# Designing a minibinder against a Bacteroidota sugar epimerase

The binder covers a mixed surface of helix, strand and loop on its target, a sugar epimerase from Bacteroidota. Nonpolar side chains lie there among charged and polar groups.

Target sequence: MSDTVTLINGNVFSDERGTLRFVNDFSFPDVKRFYQIIHPSTATIRAWQGHRVEHKYFYVVSGTFAVAWVKIDDWDHPSPALEAAYKVLTANSPAVLSVPPGYANGLKALEPDSVLMIYSNLTLEGSANDRWSFNPAWWLDWEALSVKTATI

Starting binder, 83 residues: GDEEMQRKYEAGEVTDEEAFDYLQGVQRRMRDEFQRVPKEDKLELARIMEAFDFAQNSGDYLAAFDVAREFVEFLERVRRRQQ

Backbone model:
Amino acid sequence: MSDTVTLINGNVFSDERGTLRFVNDFSFPDVKRFYQIIHPSTATIRAWQGHRVEHKYFYVVSGTFAVAWVKIDDWDHPSPALEAAYKVLTANSPAVLSVPPGYANGLKALEPDSVLMIYSNLTLEGSANDRWSFNPAWWLDWEALSVKTATI
Amino acid sequence: GDEEMQRKYEAGEVTDEEAFDYLQGVQRRMRDEFQRVPKEDKLELARIMEAFDFAQNSGDYLAAFDVAREFVEFLERVRRRQQ
Repeated sequence: MSDTVTLINGNVFSDERGTLRFVNDFSFPDVKRFYQIIHPSTATIRAWQGHRVEHKYFYVVSGTFAVAWVKIDDWDHPSPALEAAYKVLTANSPAVLSVPPGYANGLKALEPDSVLMIYSNLTLEGSANDRWSFNPAWWLDWEALSVKTATI
Repeated sequence: GDEEMQRKYEAGEVTDEEAFDYLQGVQRRMRDEFQRVPKEDKLELARIMEAFDFAQNSGDYLAAFDVAREFVEFLERVRRRQQ
């Protein structure tokens, strides 16, 4: 199991019947739970949720999300100067972002009504003690993502 | 307590950062209580904690205070059953 954030690329096949989106290099041996997050607006930010034990996998079902991560240096008193990284995940370029334990994650839809599927290696009850919240205003300028999307 | 901080936040007397910092204390209490509640109550508490995290991480601190009230009511029900 990798200790670093990785992107597992998939592909698309289309013909007259429709479109198949797949990520054949991703397997589910540890997954015990999944859920979806739907952001109707691109203004909504969901950050930062940290996990010391839980492994999460992110896949965009529809639309586009920025999915960000920060490696936490001190779980009781993290530095406000940590650097976030992120990936833009889109339904049209299927991929699974694997975020192992030791990171906090943050989410922002870049298109309205985007749908993000999240898989976890823990049940809801098993994850209850493994949630750390950090200030959404730290580590990433979320507004810059909105503005730059308009200029592309 | 929770109700006084909620009132101050609604009135604009505390900042979002101050509300967030207070609510991190509530989150820690939920984690501590999760260790202590009977096994049969852990799933309900886990659902309350998920709702709390969802509200807090979205910046919806009024919703987070509502869930904090649900948490206190949950603990009261568990305590009464154990008497």

All structures here are computed, so every effect on binding is a prediction rather than a measurement. Each variant is made from, and compared with, the current lead, meaning the best design so far. Residues belong to the binder unless marked as the target's.

## Phenylalanine 34 to alanine, glycine 59 to glutamine

Q: Phe34 in helix 2 rests against target Glu125, Ala128 and Asn129, while loop residue Gly59 has no lasting contact. What follows from replacing both?

A: A large predicted gain makes this the current lead. Ala34 still meets target Ala128 and Asn129, and Gln59 hydrogen-bonds to the target's Ile45 backbone and touches its Pro136. Gln27 and Arg31 now reach target Trp132. The smaller alanine may let helix 2 settle closer, but neither substitution is tested alone.

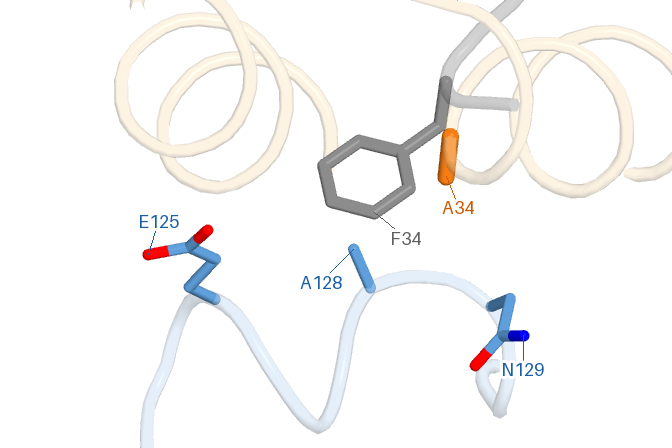
Phenylalanine 34 to alanine, with the old side chain gray, the new one orange, and target Glu125, Ala128 and Asn129 blue. Dashes in these pictures mark polar contacts in a single prediction; a bond that most other predictions lack is treated as absent in the text.

## Glutamine 27 to serine, asparagine 57 to isoleucine

Q: Gln27 (helix 2) and Asn57 (helix 3) both hydrogen-bond to target Ser133 and to the target's backbone. How do serine and isoleucine compare?

A: Predicted affinity falls sharply. Ser27 loses regular contact, and Ile57 keeps the backbone bond to target Ala47 but not the bond to target Ser133. Serine is probably too short, and isoleucine's side chain cannot hydrogen-bond.

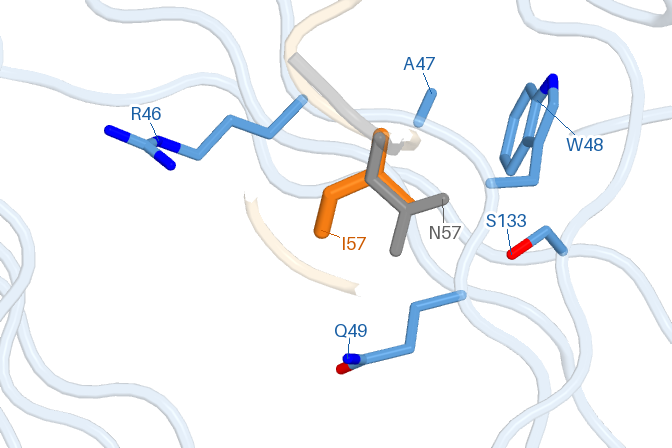
Asparagine 57 to isoleucine, beside target Arg46, Ala47, Gln49 and Ser133.

## Serine 58 to glycine

Q: Ser58, at the end of helix 3, only grazes target Ile45 and Arg46. Does removing its side chain matter?

A: The modelled interaction gets stronger, and Gly58 is carried forward. Its own contacts stay faint, but Phe54 gains contact with target Ile37 and a backbone hydrogen bond to target Arg46. Glycine may give the helix end room to adjust.

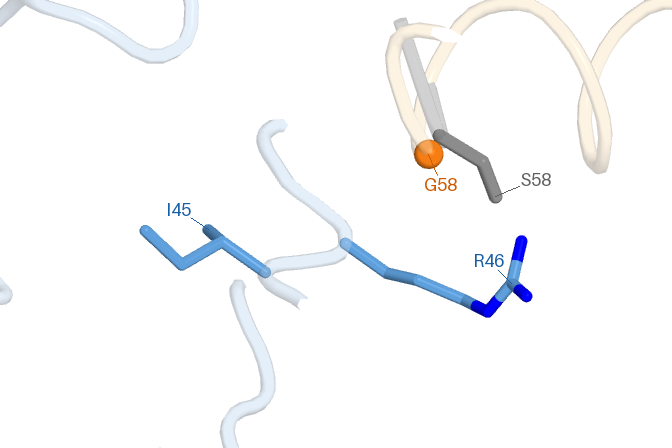
Serine 58 to glycine, near target Ile45 and Arg46.

## Lysine 39 to glutamate, glutamine 56 to leucine, glutamine 59 to glycine

Q: In helix 3, Lys39 has no regular partner and Gln56 brushes target Ser133. Gln59 engages target Ile45 and Pro136. What is the combined effect?

A: The substitutions are predicted to strengthen binding, and all three enter the current lead. Leu56 lies against target Ser133, Gly59 gives up the loop's contacts, and Glu39 sits near the similarly charged target Glu125. Leucine's packing may outweigh the two apparent costs, though its contribution is not isolated.

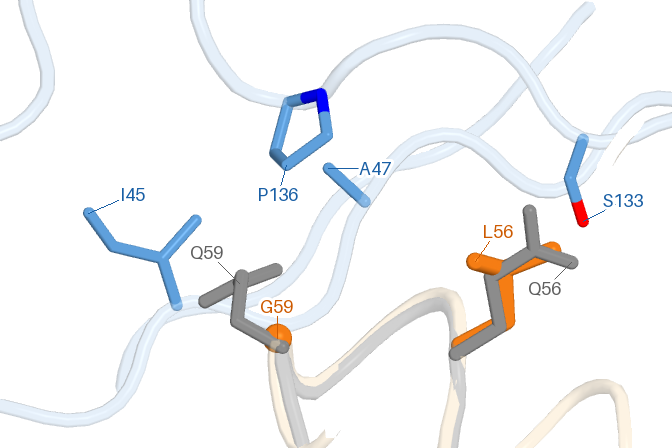
Glutamine 59 to glycine and glutamine 56 to leucine, with target Ile45, Ser133 and Pro136.

## Arginine 31 to leucine

Q: Arg31 in helix 2 lies against the target's Asn129 and Trp132 and hydrogen-bonds to its Arg131 backbone. What does leucine do here?

A: It brings a large predicted loss. Leu31 touches only target Arg131, and Ala34 and Met49 separate from target Ala128. The site seems to need arginine's reach and hydrogen bonding together.

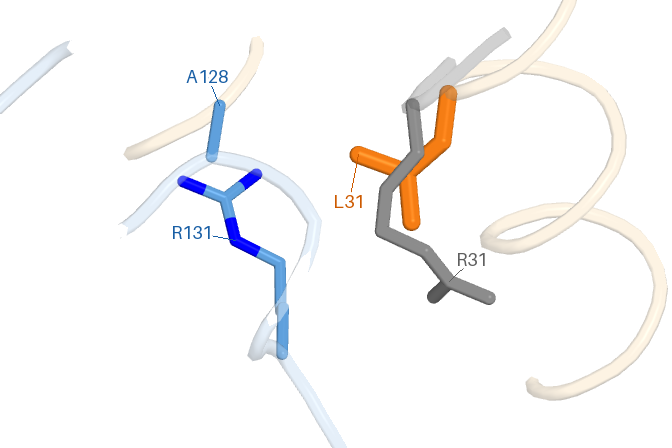
Arginine 31 to leucine, near target Ala128 and Arg131, with the old binder overlaid on the new pose.

## Arginine 69 to lysine

Q: Arg69 in helix 4 makes no sustained target contact. How does lysine fare?

A: Predicted affinity is essentially unchanged, and the current lead stays. Lys69 keeps the charge and also lacks a target partner, which probably explains the tie.

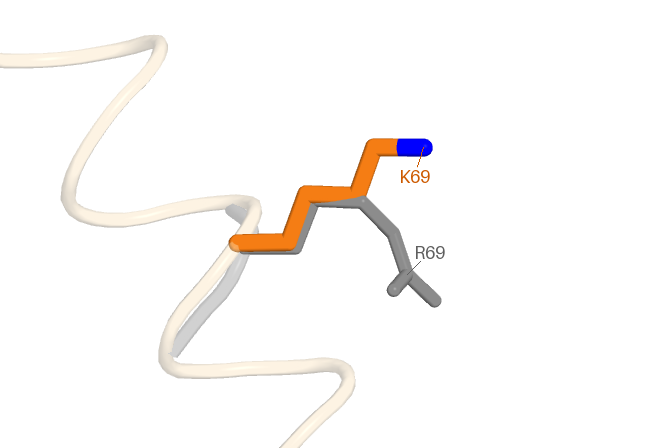
Arginine 69 to lysine, with no target residue close enough to show.

## Glutamine 24 to histidine

Q: Gln24 in helix 2 hydrogen-bonds to the backbone of target Ser133. What happens with a polar ring instead?

A: The variant is less likely to bind, by the model. His24 bonds to the same backbone, so the contacts do not explain the loss.

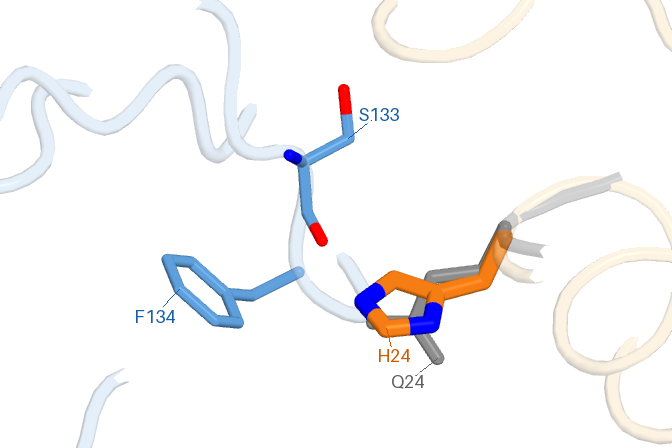
Glutamine 24 to histidine, beside target Ser133 and Phe134.

## Glutamine 35 to glutamate

Q: Gln35 in helix 2 skims target Asn129. Does a negative charge change anything?

A: Predicted binding holds level, and the substitution is set aside. Glu35 makes the same glancing contact, suggesting a tolerant edge position.

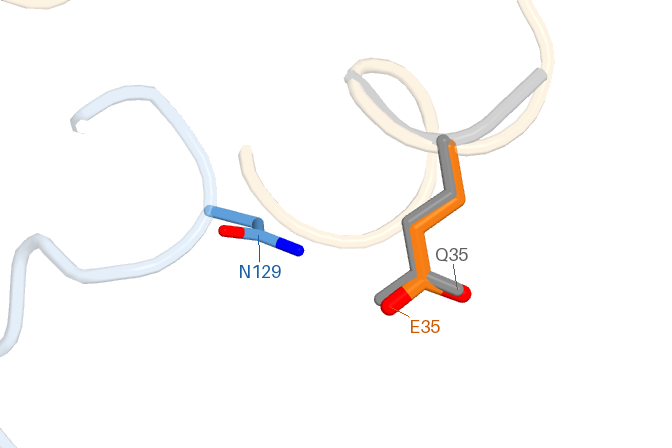
Glutamine 35 to glutamate, near target Asn129.

## Glutamate 17 to arginine, phenylalanine 20 to tyrosine, glutamine 24 to phenylalanine

Q: Along helix 2, Glu17 brushes target Asn135, Phe20 covers target Ser133 through Pro136, and Gln24 bonds to target Ser133. How does this trio fare?

A: Predicted affinity drops steeply. The binder cannot be placed reliably, so its new contacts are unknown. Phenylalanine cannot supply Gln24's side-chain hydrogen bond, but any of the three substitutions could contribute.

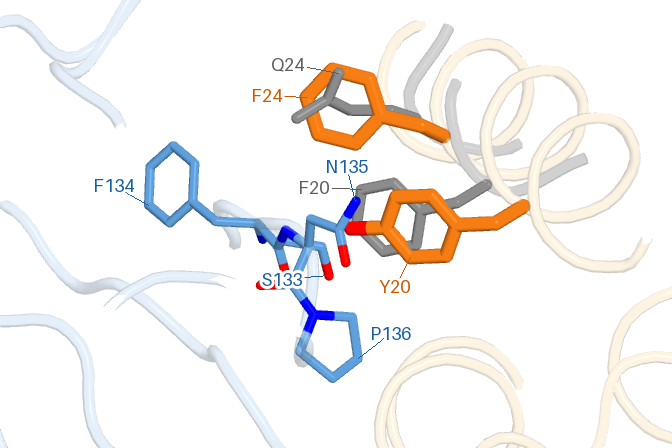
Phenylalanine 20 to tyrosine and glutamine 24 to phenylalanine, with target Ser133 through Pro136.

## Leucine 43 to methionine

Q: Leu43 in helix 3 leans on target Glu125. What does a more flexible side chain do?

A: The modelled interaction is about as strong, and Leu43 stays. Met43 only grazes target Leu124 and Glu125, so close packing here probably matters little.

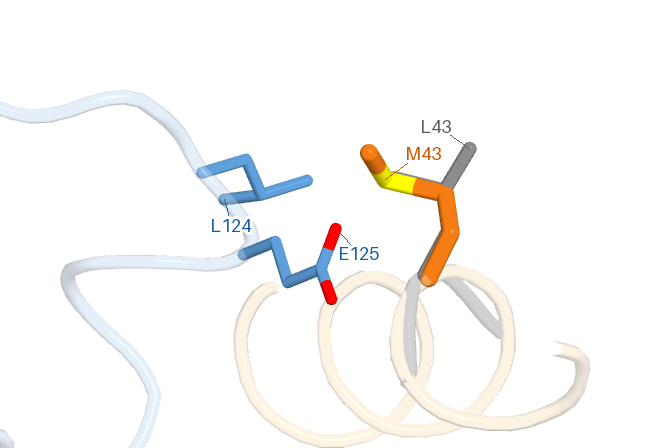
Leucine 43 to methionine, beside target Leu124 and Glu125.

## Asparagine 57 to aspartate, glycine 58 to threonine

Q: Asn57 contacts target Arg46, Ala47 and Ser133, while Gly58 skims target Ile45 and Arg46. Which way does this pair move the prediction?

A: It is predicted to weaken binding. Asp57 keeps the hydrogen bonds and Thr58 meets target Arg46, but Phe54 loses both contacts that arrived with Gly58. Threonine may crowd the helix end, although aspartate could also be responsible.

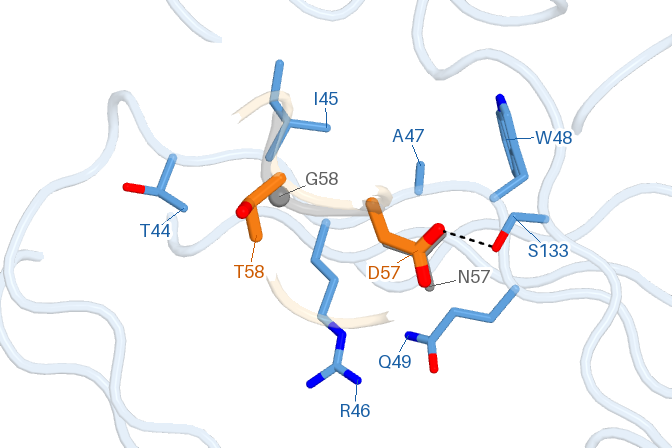
Asparagine 57 to aspartate and glycine 58 to threonine, with target Ile45, Arg46, Ala47 and Ser133.

## Glutamate 50 to lysine, phenylalanine 54 to valine

Q: In helix 3, Glu50 touches target Leu124, and Phe54 rests on target Ile37 and Arg46. What comes of reversing one's charge and shrinking the other?

A: The modelled interaction gets much weaker. Lys50 hydrogen-bonds to target Tyr35 but approaches the target's positive Arg33, Lys56 and Arg131. Val54 hardly reaches target Arg46. Repulsion and lost packing are both plausible causes.

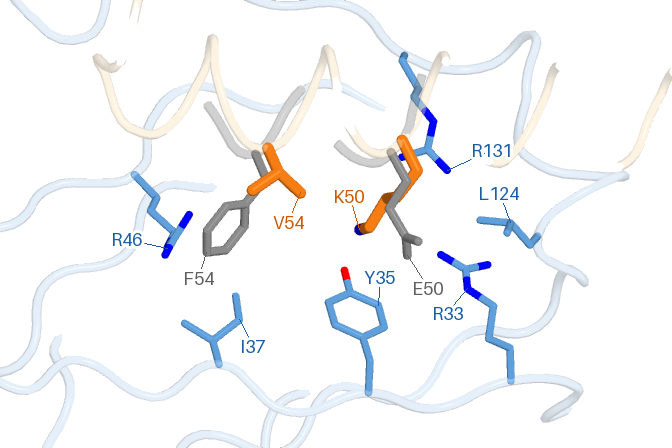
Glutamate 50 to lysine and phenylalanine 54 to valine, with target Arg33, Tyr35, Ile37, Arg46 and Arg131.

## Alanine 34 to glycine, glutamine 35 to glutamate, asparagine 57 to aspartate

Q: Ala34 sits on target Ala128, Gln35 brushes target Asn129, and Asn57 meets target Arg46, Ala47 and Ser133. What results from changing all three?

A: The result is a predicted loss. Gly34 leaves target Ala128, and Asp57 trades packing against target Arg46 for a hydrogen bond to target Gln49. Glu35 is neutral alone, which points to aspartate or to glycine, a residue that can loosen helices.

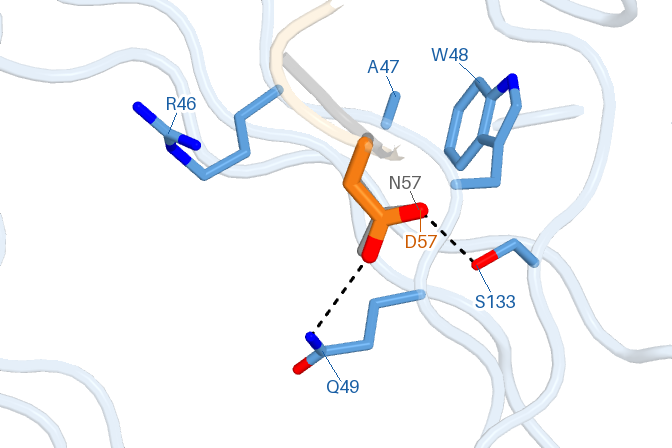
Asparagine 57 to aspartate, beside target Arg46, Ala47, Gln49 and Ser133.

## Glutamine 35 to threonine, glutamate 39 to asparagine

Q: Gln35 lightly touches target Asn129, and Glu39 lies near target Glu125. How do two uncharged replacements compare?

A: Predicted affinity scarcely moves, and neither is kept. Thr35 rests against target Asn129 and Asn39 removes the pairing of like charges, suggesting that neither contact counts for much.

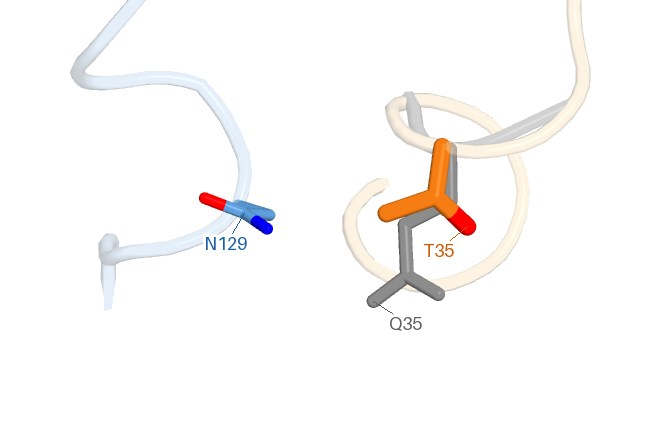
Glutamine 35 to threonine, next to target Asn129.

## Lysine 42 to arginine, phenylalanine 54 to leucine

Q: Lys42 in helix 3 grazes target Glu125, while Phe54 engages target Ile37 and Arg46. What do chemically similar replacements do?

A: Predicted affinity falls. Arg42 settles against target Glu125, but Leu54 loses target Ile37 and the backbone bond to target Arg46. As with valine, a smaller nonpolar group may fail to fill the ring's space.

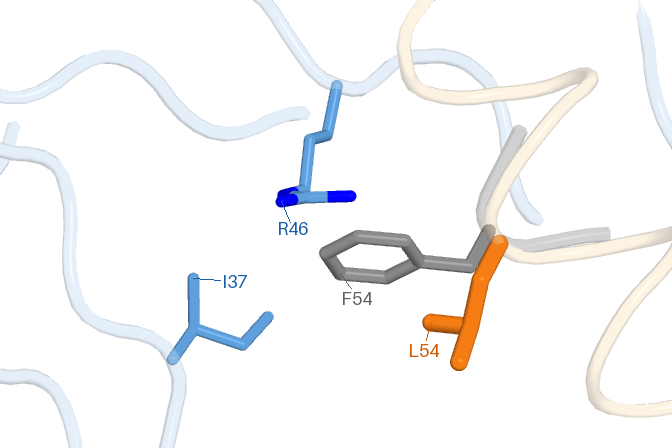
Phenylalanine 54 to leucine, with target Ile37 and Arg46.

## Glutamine 35 to lysine, methionine 49 to glutamine, asparagine 57 to aspartate

Q: Gln35 skims target Asn129, Met49 in helix 3 spans target Ala128 and Arg131, and Asn57 lies against target Arg46 and Ala47. How does this more polar set fare?

A: Binding becomes less likely, by the model. Lys35 meets target Asn129, and the binder's Gln49 bonds to the target's Ala128 backbone but leaves its Arg131. Asp57 loses its packing, and Phe54 loses target Ile37. New polar contacts apparently do not repay those losses.

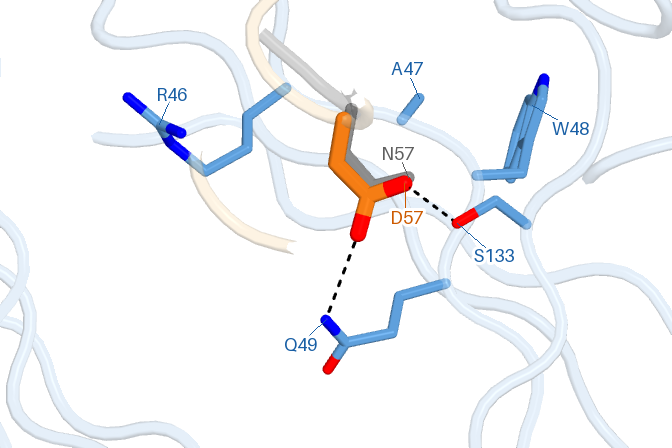
Asparagine 57 to aspartate, among target Arg46, Ala47, Gln49 and Ser133.

## Arginine 31 to glutamine, methionine 49 to leucine, leucine 56 to alanine

Q: Arg31 contacts target Asn129, Arg131 and Trp132, Met49 touches target Ala128 and Arg131, and Leu56 meets target Ser133. What if all three are shortened?

A: The predicted loss is large. Gln31 keeps the backbone bond to target Arg131 but misses target Asn129 and Trp132. Leu49 retains only target Ala128, and Ala56 loses contact. Reach appears to matter, though the individual effects cannot be separated.

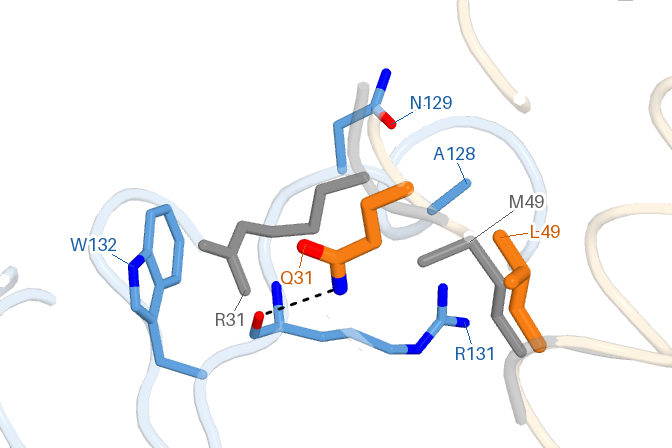
Arginine 31 to glutamine and methionine 49 to leucine, with target Ala128, Asn129, Arg131 and Trp132.

## Tyrosine 61 to leucine

Q: Tyr61 in helix 4 brushes target Pro136. Does its ring matter?

A: Modelled binding stays about the same, and Tyr61 remains. Leu61 has no lasting contact, so the original touch probably adds little.

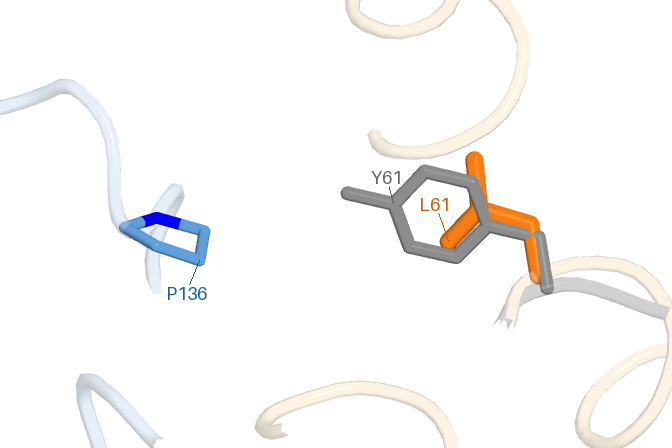
Tyrosine 61 to leucine, near target Pro136.

## Glutamine 24 to serine, glutamate 39 to arginine, arginine 47 to histidine

Q: Gln24 bonds to target Ser133, Glu39 neighbors target Glu125, and Arg47 in helix 3 grazes target Leu124. What is the net effect of replacing them?

A: The modelled interaction gets weaker. His47 rests on target Leu124, Arg39 finds no regular partner, and Ser24 loses the backbone hydrogen bond. Serine's short reach is a plausible cause, though it is not tested alone.

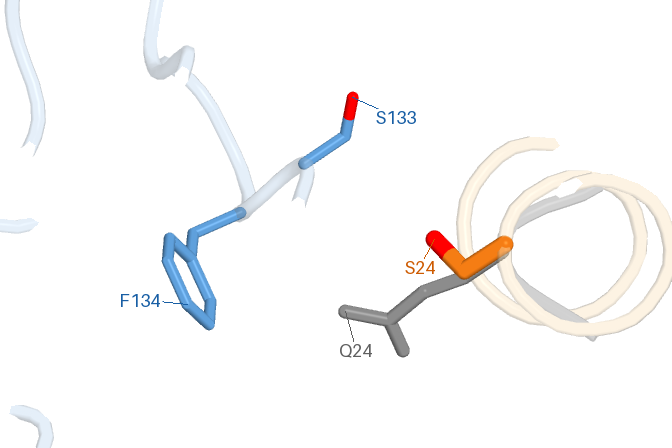
Glutamine 24 to serine, beside target Ser133 and Phe134.

## The best design and what this target wants

The fourth variant is the best overall, with a confidently modelled interface and a large predicted gain over the start. It carries phenylalanine 34 to alanine, lysine 39 to glutamate, glutamine 56 to leucine and serine 58 to glycine. Position 59 is back to its original glycine.

Final sequence: GDEEMQRKYEAGEVTDEEAFDYLQGVQRRMRDEAQRVPEEDKLELARIMEAFDFALNGGDYLAAFDVAREFVEFLERVRRRQQ

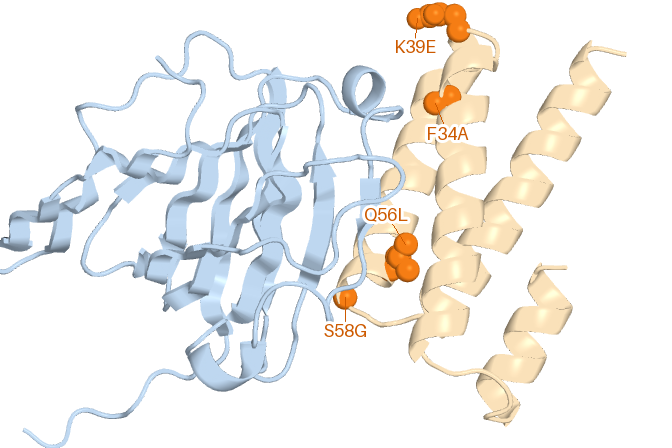
The final complex, with the target pale blue, the binder pale orange and side chains that differ from the start as orange spheres.

On helix 2, the predictions favor long polar side chains that reach the target's backbone: Gln24 and Gln27 at target Ser133, and Arg31 at target Arg131. Single substitutions support Gln24 and Arg31 directly. At either side, aromatic Phe20 covers target Ser133 through Pro136, and small Ala34 fits against target Ala128.

On helix 3, they favor nonpolar packing from Met49, Phe54 and Leu56, a neutral amide at Asn57, and glycine at 58. Of these, only glycine is tested alone. Acidic residues appear to suit the area around target Arg131, where Asp53, never varied, forms a salt bridge.

Binder positions 35, 39, 43, 61 and 69 tolerate at least some change. The predictions argue against shortening the side chains that bond to the target's backbone, shrinking the ring at 54, or placing a positive charge at 50 beside the target's basic residues.